# Redesigning a nanobody against a GntR family regulator

The target is a GntR family transcriptional regulator from Cupriavidus: MAARLDNFSELARRRGMTPASERVAFERRRATTQEAAALALPDADEIVRLTRLRKADGQIFWMDVTTLALAVLPDASAIGESLYAYLERIGKPVLRVTEKLRAIVATEELAARLGIEPGEPLLHIRRTGYTHDDQPVELTDAYYLNDFYELTP

The starting binder is a nanobody, numbered sequentially along its chain: EVQLVESGGGLVQPGGSLRLSCAASGRTDSVVLYGWFRQAPGKGRELVASIIVPFGRTYYPDSVEGRFTISRDNAKRMVYLQMNSLRAEDTAVYYCAAAEFLGFFLFRFYWGQGTQVTVSS

The predicted pose of the binder on its target:
């Protein structure tokens, strides 16, 4: 069963934990060729990248980096608790997703943000969310920790 | 626990081929991904191939795309890495890895002991 990014808060609460998300970066820049293709944008069009740490009871579970067209998310504070709820409110609901899972090793920057050592293995899930007419609306890279944390039933 | 044992490393000339094998044992039912990583002297560890369970989708970085192929024999609990068109920069210790899903967004990696691959004239 693949983890869904948008239901973490519900699952954490059901386990008696306090979920939190910490916005650690919001960057505006031009898309790479790959990002533009993934989002069906003109090459070098403007995008934003939102970096968040997802936590429960103070423990980091993953970090995600969400890429969207600037026009879709000009102000990061507009998201609230759920990216998908936000997208629905602006008339671009996510109706279909694709996900690709792979393993990576933590770079120095990624390790610093996650509080781990560089070179530590992580699972990486790349998710593309599609709205009406199969138009891509968001691309999320999620990086899951290699963790020995054990949750009791 | 998951236990992984690699084999098949050795010395090979540039342009040659080599097939690595990884025997997986123990509690493998919760493994969601197998992978091959390598570490060259003085460098950090890097992923060279991964395959997801159960769909079998593979991933390769650009440095090995088109030259390396990961595959899995579920009945034998074996994971393979076919390495073709080998280059000097492929010289490294190669590690088999498995990622187990522990539930609630938690994962654990397991590693083999590594097998040396040397590409030299």
């Amino acid at each position: 069963m693949a983890a869904r990014l948008d239901n973490f808060s519900e699952l954490a609460r059901r386990r008696g934990m306090t979920p939190a998300s910490e916005r650690v970066a919001f960057e505006r820049r031009r898309a790479t060729t790959q990002e533009a293709a993934a989002l069906a944008l003109p090459d070098a069009d403007e995008i934003v990248r939102l970096t968040r740490l997802r936590k429960a009871d103070g423990q980091i579970f993953w970090m995600d980096v969400t890429t969207l067209a600037l026009a879709v998310l000009p102000d990061a504070s507009a998201i609230g608790e759920s990216l998908y709820a936000y997208l629905e409110r602006i008339g671009k609901p996510v109706l279909r997703v694709t996900e690709k899972l792979r393993a990576i090793v933590a770079t120095e920057e990624l390790a610093a943000r996650l509080g781990i050592e560089p070179g530590e293995p992580l699972l990486h899930i790349r998710r593309t969310g599609y709205t009406h007419d199969d138009q891509p609306v968001e691309l999320t890279d999620a990086y899951y920790l290699n963790d020995f944390y054990e949750l009791t039933p | 626990e998951v236990q992984l044992v690699e084999s098949g490393g050795g010395l090979v000339q540039p342009g040659g081929s080599l097939r690595l094998s990884c025997a997986a044992s123990g509690r493998t039912d919760s493994v969601v991904l197998y992978g091959w990583f390598r570490q060259a002297p003085g460098k950090g560890r890097e992923l060279v191939a991964s395959i997801i369970v159960p769909f079998g989708r593979t991933y390769y970085p650009d440095s090995v795309e088109g030259r390396f192929t990961i595959s899995r024999d579920n009945a034998k609990r074996m994971v393979y890495l076919q390495m073709n068109s080998l280059r000097a920069e492929d010289t490294a210790v190669y590690y088999c890895a498995a990622a187990e899903f522990l539930g609630f967004f938690l994962f654990r990696f397991y590693w083999g002991q590594g097998t040396q691959v040397t590409v030299s004239s």

Every structure and every effect on binding described here comes from computation, not experiment.

## 1. L33W and L106W

Imagine a binder that differs from the template (the best design so far) only by L33W and L106W. Its L33, in CDR1, touches target L101, R102 and A103, and L106, in CDR3, touches target F61 and Y149. How would its affinity compare?

Predicted affinity is far lower, and the starting design stays. No reliable binding pose emerges, perhaps because one or both tryptophans are too bulky.

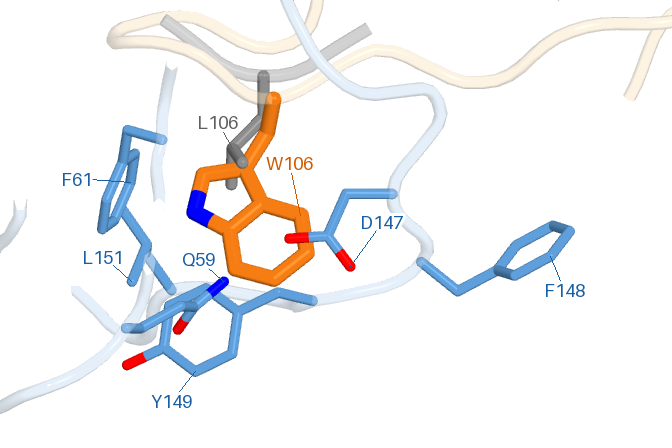
L106W is overlaid on the template's pose near target F61 and Y149, with the old side chain gray, the new one orange and target residues blue. Each close-up shows one of several predicted models, with close polar atoms joined by dashes; the text goes by what most predictions agree on, which may be fewer bonds.

## 2. A99L and R108E

In CDR3, A99 rests against target L123, while R108 grazes target N146, D147 and F148. Does the nanobody bind better with A99L and R108E?

No, predicted binding is far worse, and the pair is dropped. The binder cannot be placed with confidence. Leucine may crowd the target, or glutamate may repel target D147.

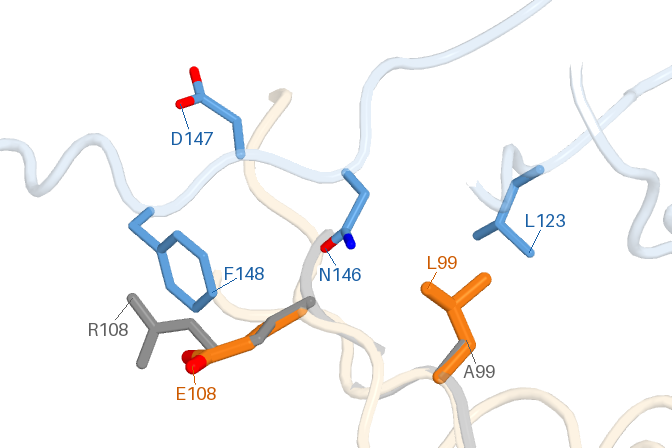
A99L and R108E are overlaid on the template's pose near target L123 and D147.

## 3. L33F and R108D

Binder L33 lies against the target strand from L101 to A103, and R108 brushes the target loop around D147. Weaker or stronger: the binder with L33F and R108D?

Much weaker, by prediction, so the template stands. The pose is uncertain, but added bulk at 33 and an acid near target D147 are again plausible causes.

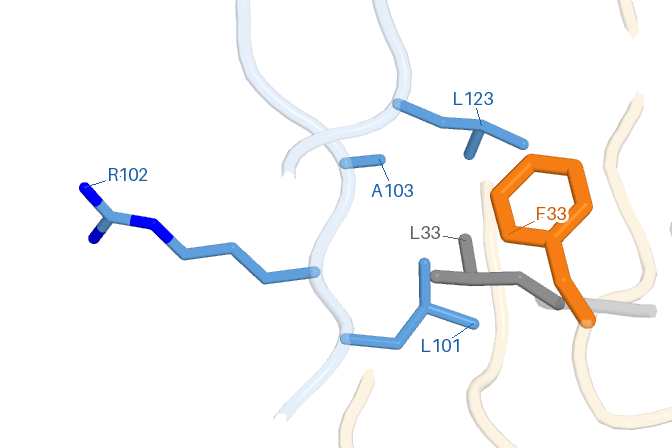
L33F is shown with target L101, R102 and A103.

## 4. F104S and F105L

In CDR3, F104 contacts target F8, L11, A12, R15, M17 and F61, and F105 contacts target A3, F8, L11 and W62. Good or bad for binding: F104S with F105L?

Bad, according to the computation, and neither is kept. No dependable pose is found. Removing both rings may sacrifice hydrophobic packing without offering a substitute.

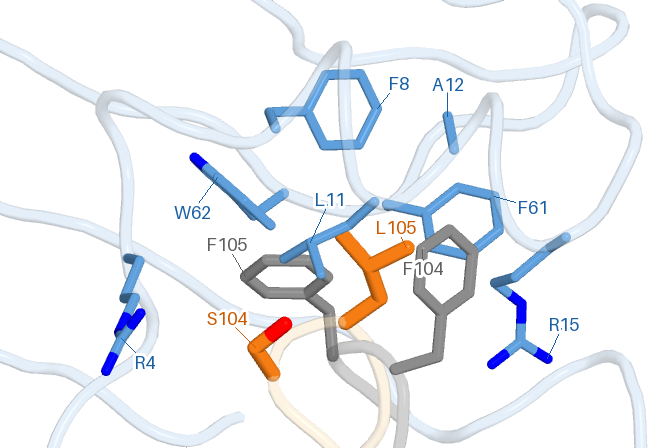
F104S and F105L are shown with target F8, L11, F61 and W62.

## 5. F105G and L106I

Binder F105 sits against a target patch including F8 and W62, and L106 meets target F61 and Y149. Is the F105G and L106I variant worse at binding than the template?

No, it is predicted to be better and becomes the template. G105 only skims target A3, W62 and Y144, while I106 meets target D147 and L151. Binder V32 gains target L101, F37 loses target A103, and F104 trades target A12 and R15 for N7. Glycine's flexibility may let the loop resettle, though neither replacement can be credited alone.

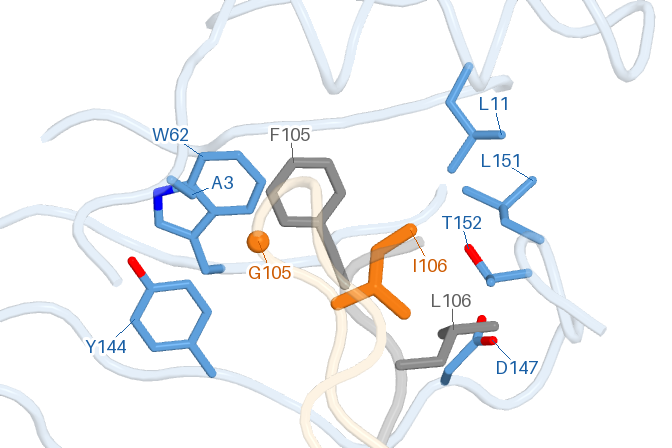
F105G and L106I are shown with target W62, Y144, D147 and L151.

## 6. I52V and A99V

Binder I52, in CDR2, touches target L101, and A99 touches target L123. After I52V and A99V, does the nanobody bind more or less avidly?

More avidly, the prediction suggests, and both join the template. V52 makes only light contact with target L101, while V99 keeps target L123. Binder F37 regains target A103, and F107 gains target I125. Trimming one side chain while enlarging another may seat the binder more evenly on these strands.

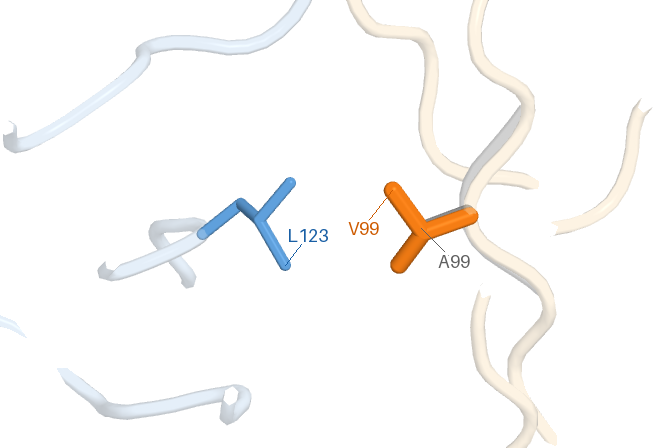
A99V is shown with target L123.

## 7. Y59R and F107H

Binder Y59, in CDR2, lies against target R102 and hydrogen-bonds to it. F107, in CDR3, contacts target L123, I125 and Y144, with a backbone hydrogen bond to D147. Imagine the template with Y59R and F107H: how would its affinity compare?

Computed affinity is far lower, and both are discarded. No convincing pose appears. Arginine could repel target R102, and polar histidine may suit the hydrophobic patch poorly.

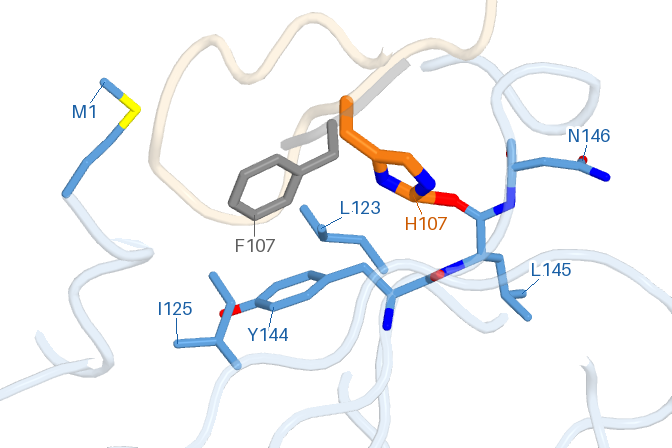
F107H is shown with target L123, I125 and Y144.

## 8. F104V and G105T

Binder F104 now touches target N7 and L11, while G105 grazes target A3, W62 and Y144. Does the nanobody bind better with F104V and G105T?

No, modelled binding is worse, and the template stays. V104 contacts target N7, F8 and L11, and T105 contacts target R4, W62 and Y144. However, binder I106 loses target F8, and F37 loses target A103. The new packing may come at the expense of the fit elsewhere.

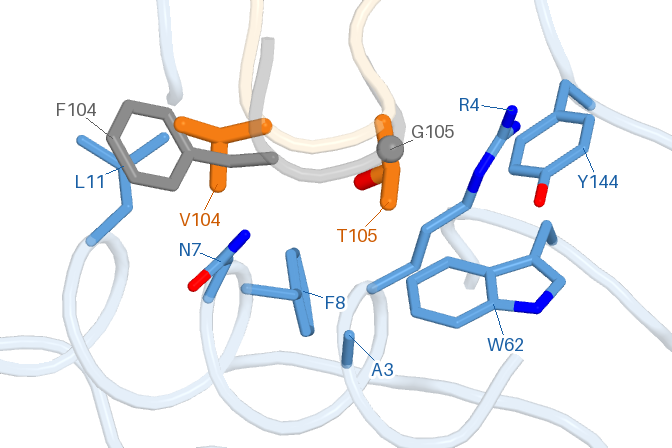
F104V and G105T are shown with target R4, N7, F8 and W62.

## 9. F101Q and F104P

In CDR3, F101 touches target M1, and F104 meets the target helix at N7 and L11. Weaker or stronger: the binder with F101Q and F104P?

Stronger, by prediction, and this becomes the template. Q101 has no persistent target contact, and P104 rests on target N7 and F8. Binder I106 exchanges target D147 for F148, and D147 also loses its backbone hydrogen bond to binder F107 and its salt bridge to R108. The contacts alone do not explain the gain, although proline may stiffen the loop in a useful shape.

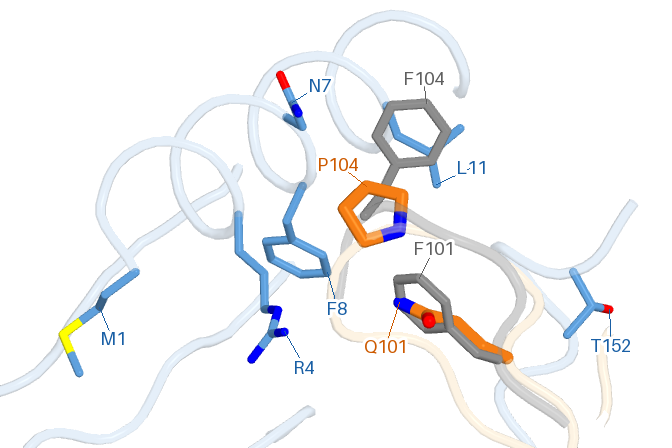
F101Q and F104P are shown with target M1, N7, F8 and L11.

## 10. I106Y and F109I

In CDR3, I106 sits among target F8, F148 and L151, and F109 lies against target P121, L122 and N146. Good or bad for binding: I106Y with F109I?

Very bad, in the prediction, so neither is adopted. The binder's placement becomes uncertain. Tyrosine may overfill its site, and isoleucine may not cover the surface that a flat ring does.

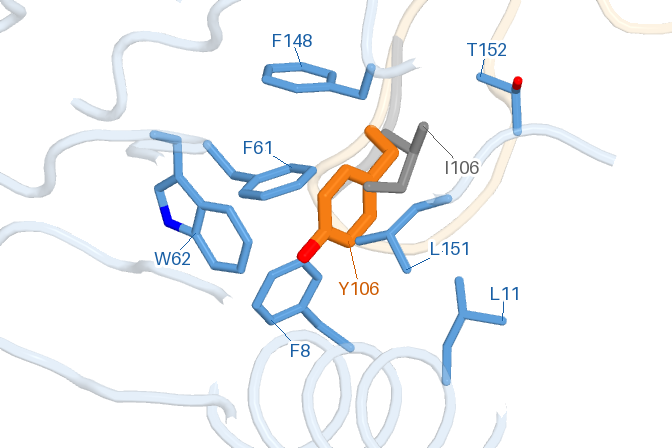
I106Y is overlaid on the template's pose near target F8, F148 and L151.

## 11. F107Q and F109P

Binder F107 covers target L123, I125 and Y144, beside F109 on target P121, L122 and N146. Is the F107Q and F109P variant worse at binding than the template?

Yes, it is predicted to be far worse and is set aside. It has no reliable pose. Losing both rings probably removes important hydrophobic packing, and proline may also distort the backbone.

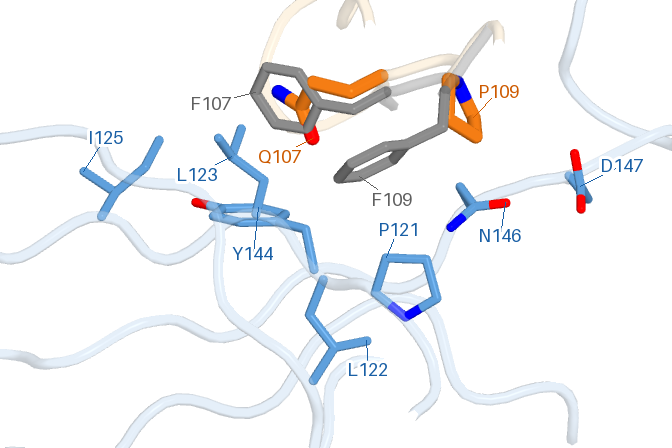
F107Q and F109P are overlaid on the template's pose near target P121, L123 and Y144.

## 12. P104D and F109V

Binder P104 touches target N7 and F8, and F109 touches target P121, L122 and N146. After P104D and F109V, does the nanobody bind more or less avidly?

Far less avidly, the computation suggests, and the template is unchanged. Without a trustworthy pose the cause is open: a charge beside target F8 may be costly, or valine may leave a gap.

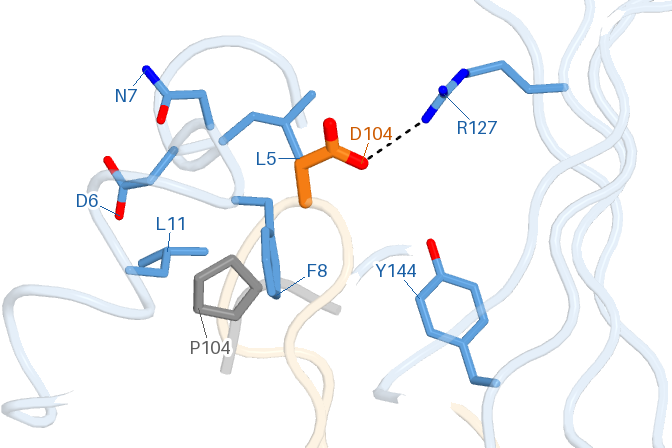
P104D is shown with target N7, F8 and L11.

## 13. L102F and F109R

Binder L102, in CDR3, touches target T152, while F109 occupies the site by target P121 and L122. Imagine the template with L102F and F109R: how would its affinity compare?

Predicted affinity is much lower, and the pair is dropped. No clear pose is found. Arginine may bury a charge against nonpolar residues, though the effect of F102 cannot be separated out.

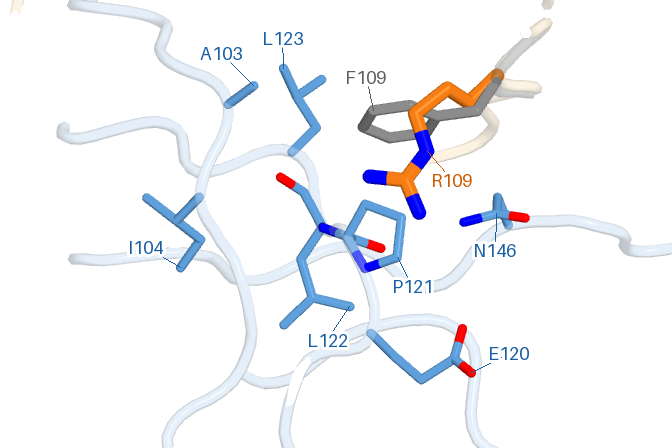
F109R is overlaid on the template's pose near target P121, L122 and N146.

## 14. L33F and P104I

Binder L33 contacts target L101 and R102, and P104 contacts target N7 and F8. Does the nanobody bind better with L33F and P104I?

No, it is expected to bind far worse, and the template stays. Its pose is unresolved, as with the earlier aromatics at 33, which suggests limited room there. Losing proline's rigidity may contribute too.

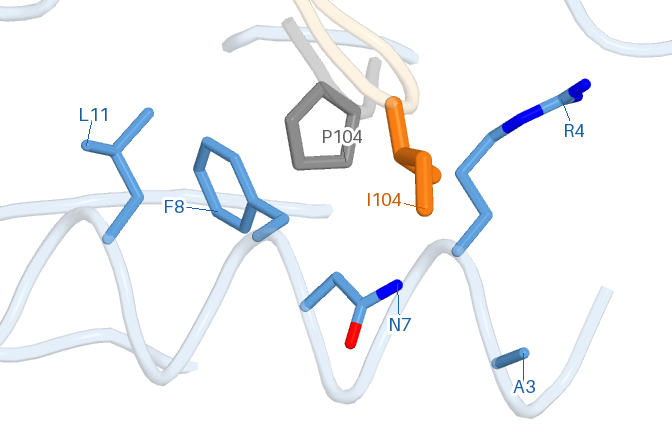
P104I is overlaid on the template's pose near target N7, F8 and L11.

## 15. P104G and I106L

Binder P104 meets target N7 and F8, and I106 meets target F8, F148 and L151. Weaker or stronger: the binder with P104G and I106L?

Neither: predicted binding is about the same, and the template is retained. G104 brushes target R4, N7, F8 and W62, L106 settles against target F8, L11 and F61, and framework R45 loses target P121. Proline thus appears dispensable in this pairing, perhaps because leucine finds alternative hydrophobic partners.

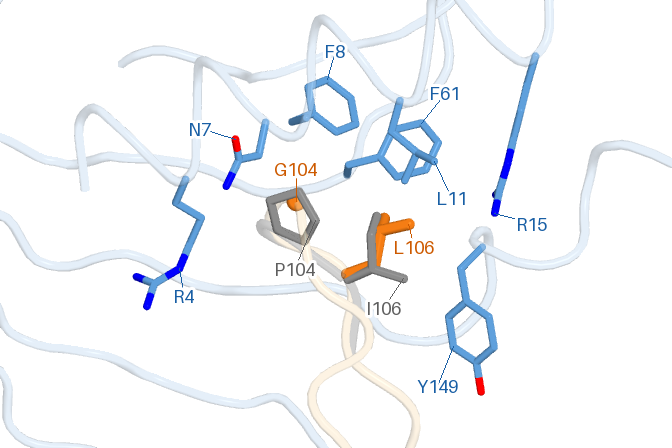
P104G and I106L are shown with target N7, F8, L11 and F61.

## 16. R57K and G105L

Binder R57, in CDR2, lies against target K100, and G105 skims target R4, W62 and Y144. Good or bad for binding: R57K with G105L?

Very bad, as modelled, and neither is kept. K57 makes no lasting contact. L105 presses against target R4, F8, W62 and Y144, but binder P104 and I106 both lose target F8, and I106 also loses L151. Leucine may be displacing its neighbors.

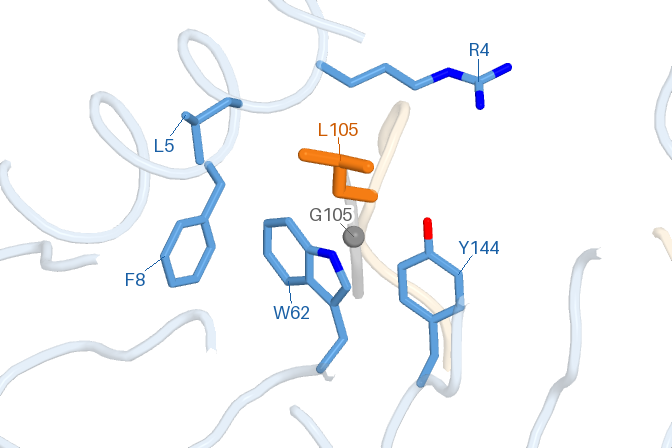
G105L is shown with target R4, F8, W62 and Y144.

## 17. P104L and F109T

Binder P104 rests on target N7 and F8, and F109 on target P121, L122 and N146. Is the P104L and F109T variant worse at binding than the template?

Yes, predicted binding is far worse, and the template stands. No reliable pose emerges. Small, polar threonine probably cannot stand in for the ring, although leucine may share the blame.

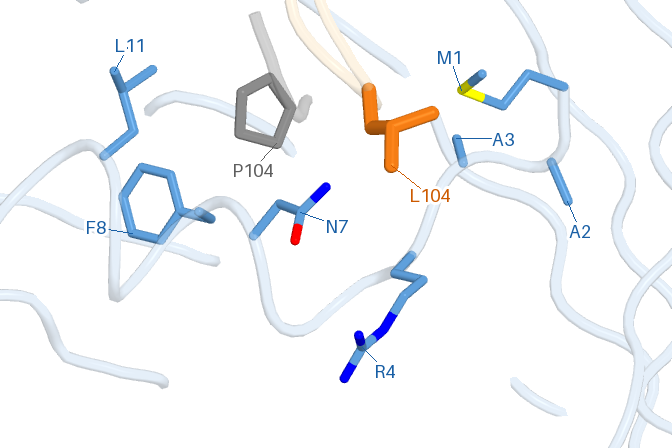
P104L is shown with target R4, N7, F8 and L11.

## What this target wants from a binder

The best design carries I52V, A99V, F101Q, F104P, F105G and L106I, and is predicted to bind far better than the start: EVQLVESGGGLVQPGGSLRLSCAASGRTDSVVLYGWFRQAPGKGRELVASIVVPFGRTYYPDSVEGRFTISRDNAKRMVYLQMNSLRAEDTAVYYCAAVEQLGPGIFRFYWGQGTQVTVSS

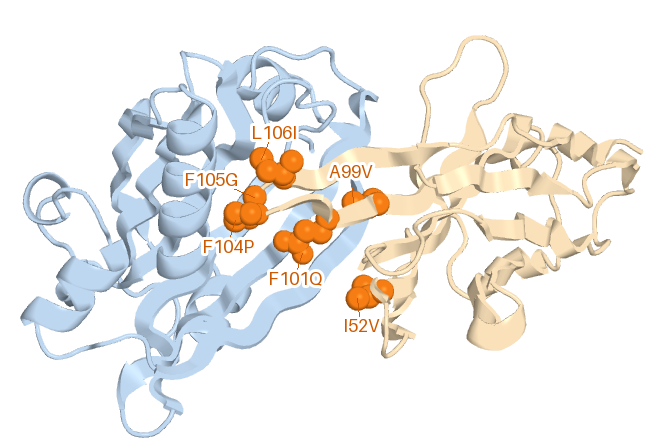
The final complex shows the target in pale blue and the binder in pale orange, with side chains that differ from the start as orange spheres.

The predictions favor a largely hydrophobic interface with closely matched side-chain sizes. Replacements always come in pairs here, so preferences at single positions are inferences.

Binder V32, L33, F37, L47, V52 and Y59 cover the target strand from L101 to V105, and V99 meets target L123. Modest aliphatic side chains are favored at 33, 52 and 99. Phenylalanine is favored at 107, against target L123, I125 and Y144, and at 109, against target P121, L122 and N146.

Near target F8, the predictions favor a compact CDR3 segment: proline or glycine at 104, glycine at 105, and isoleucine or leucine at 106. They argue against aromatics at 33, acids at 104 or 108, and giving up the phenylalanine at 107 or 109. They also disfavor a side chain at 105 that gains contacts while its neighbors lose theirs.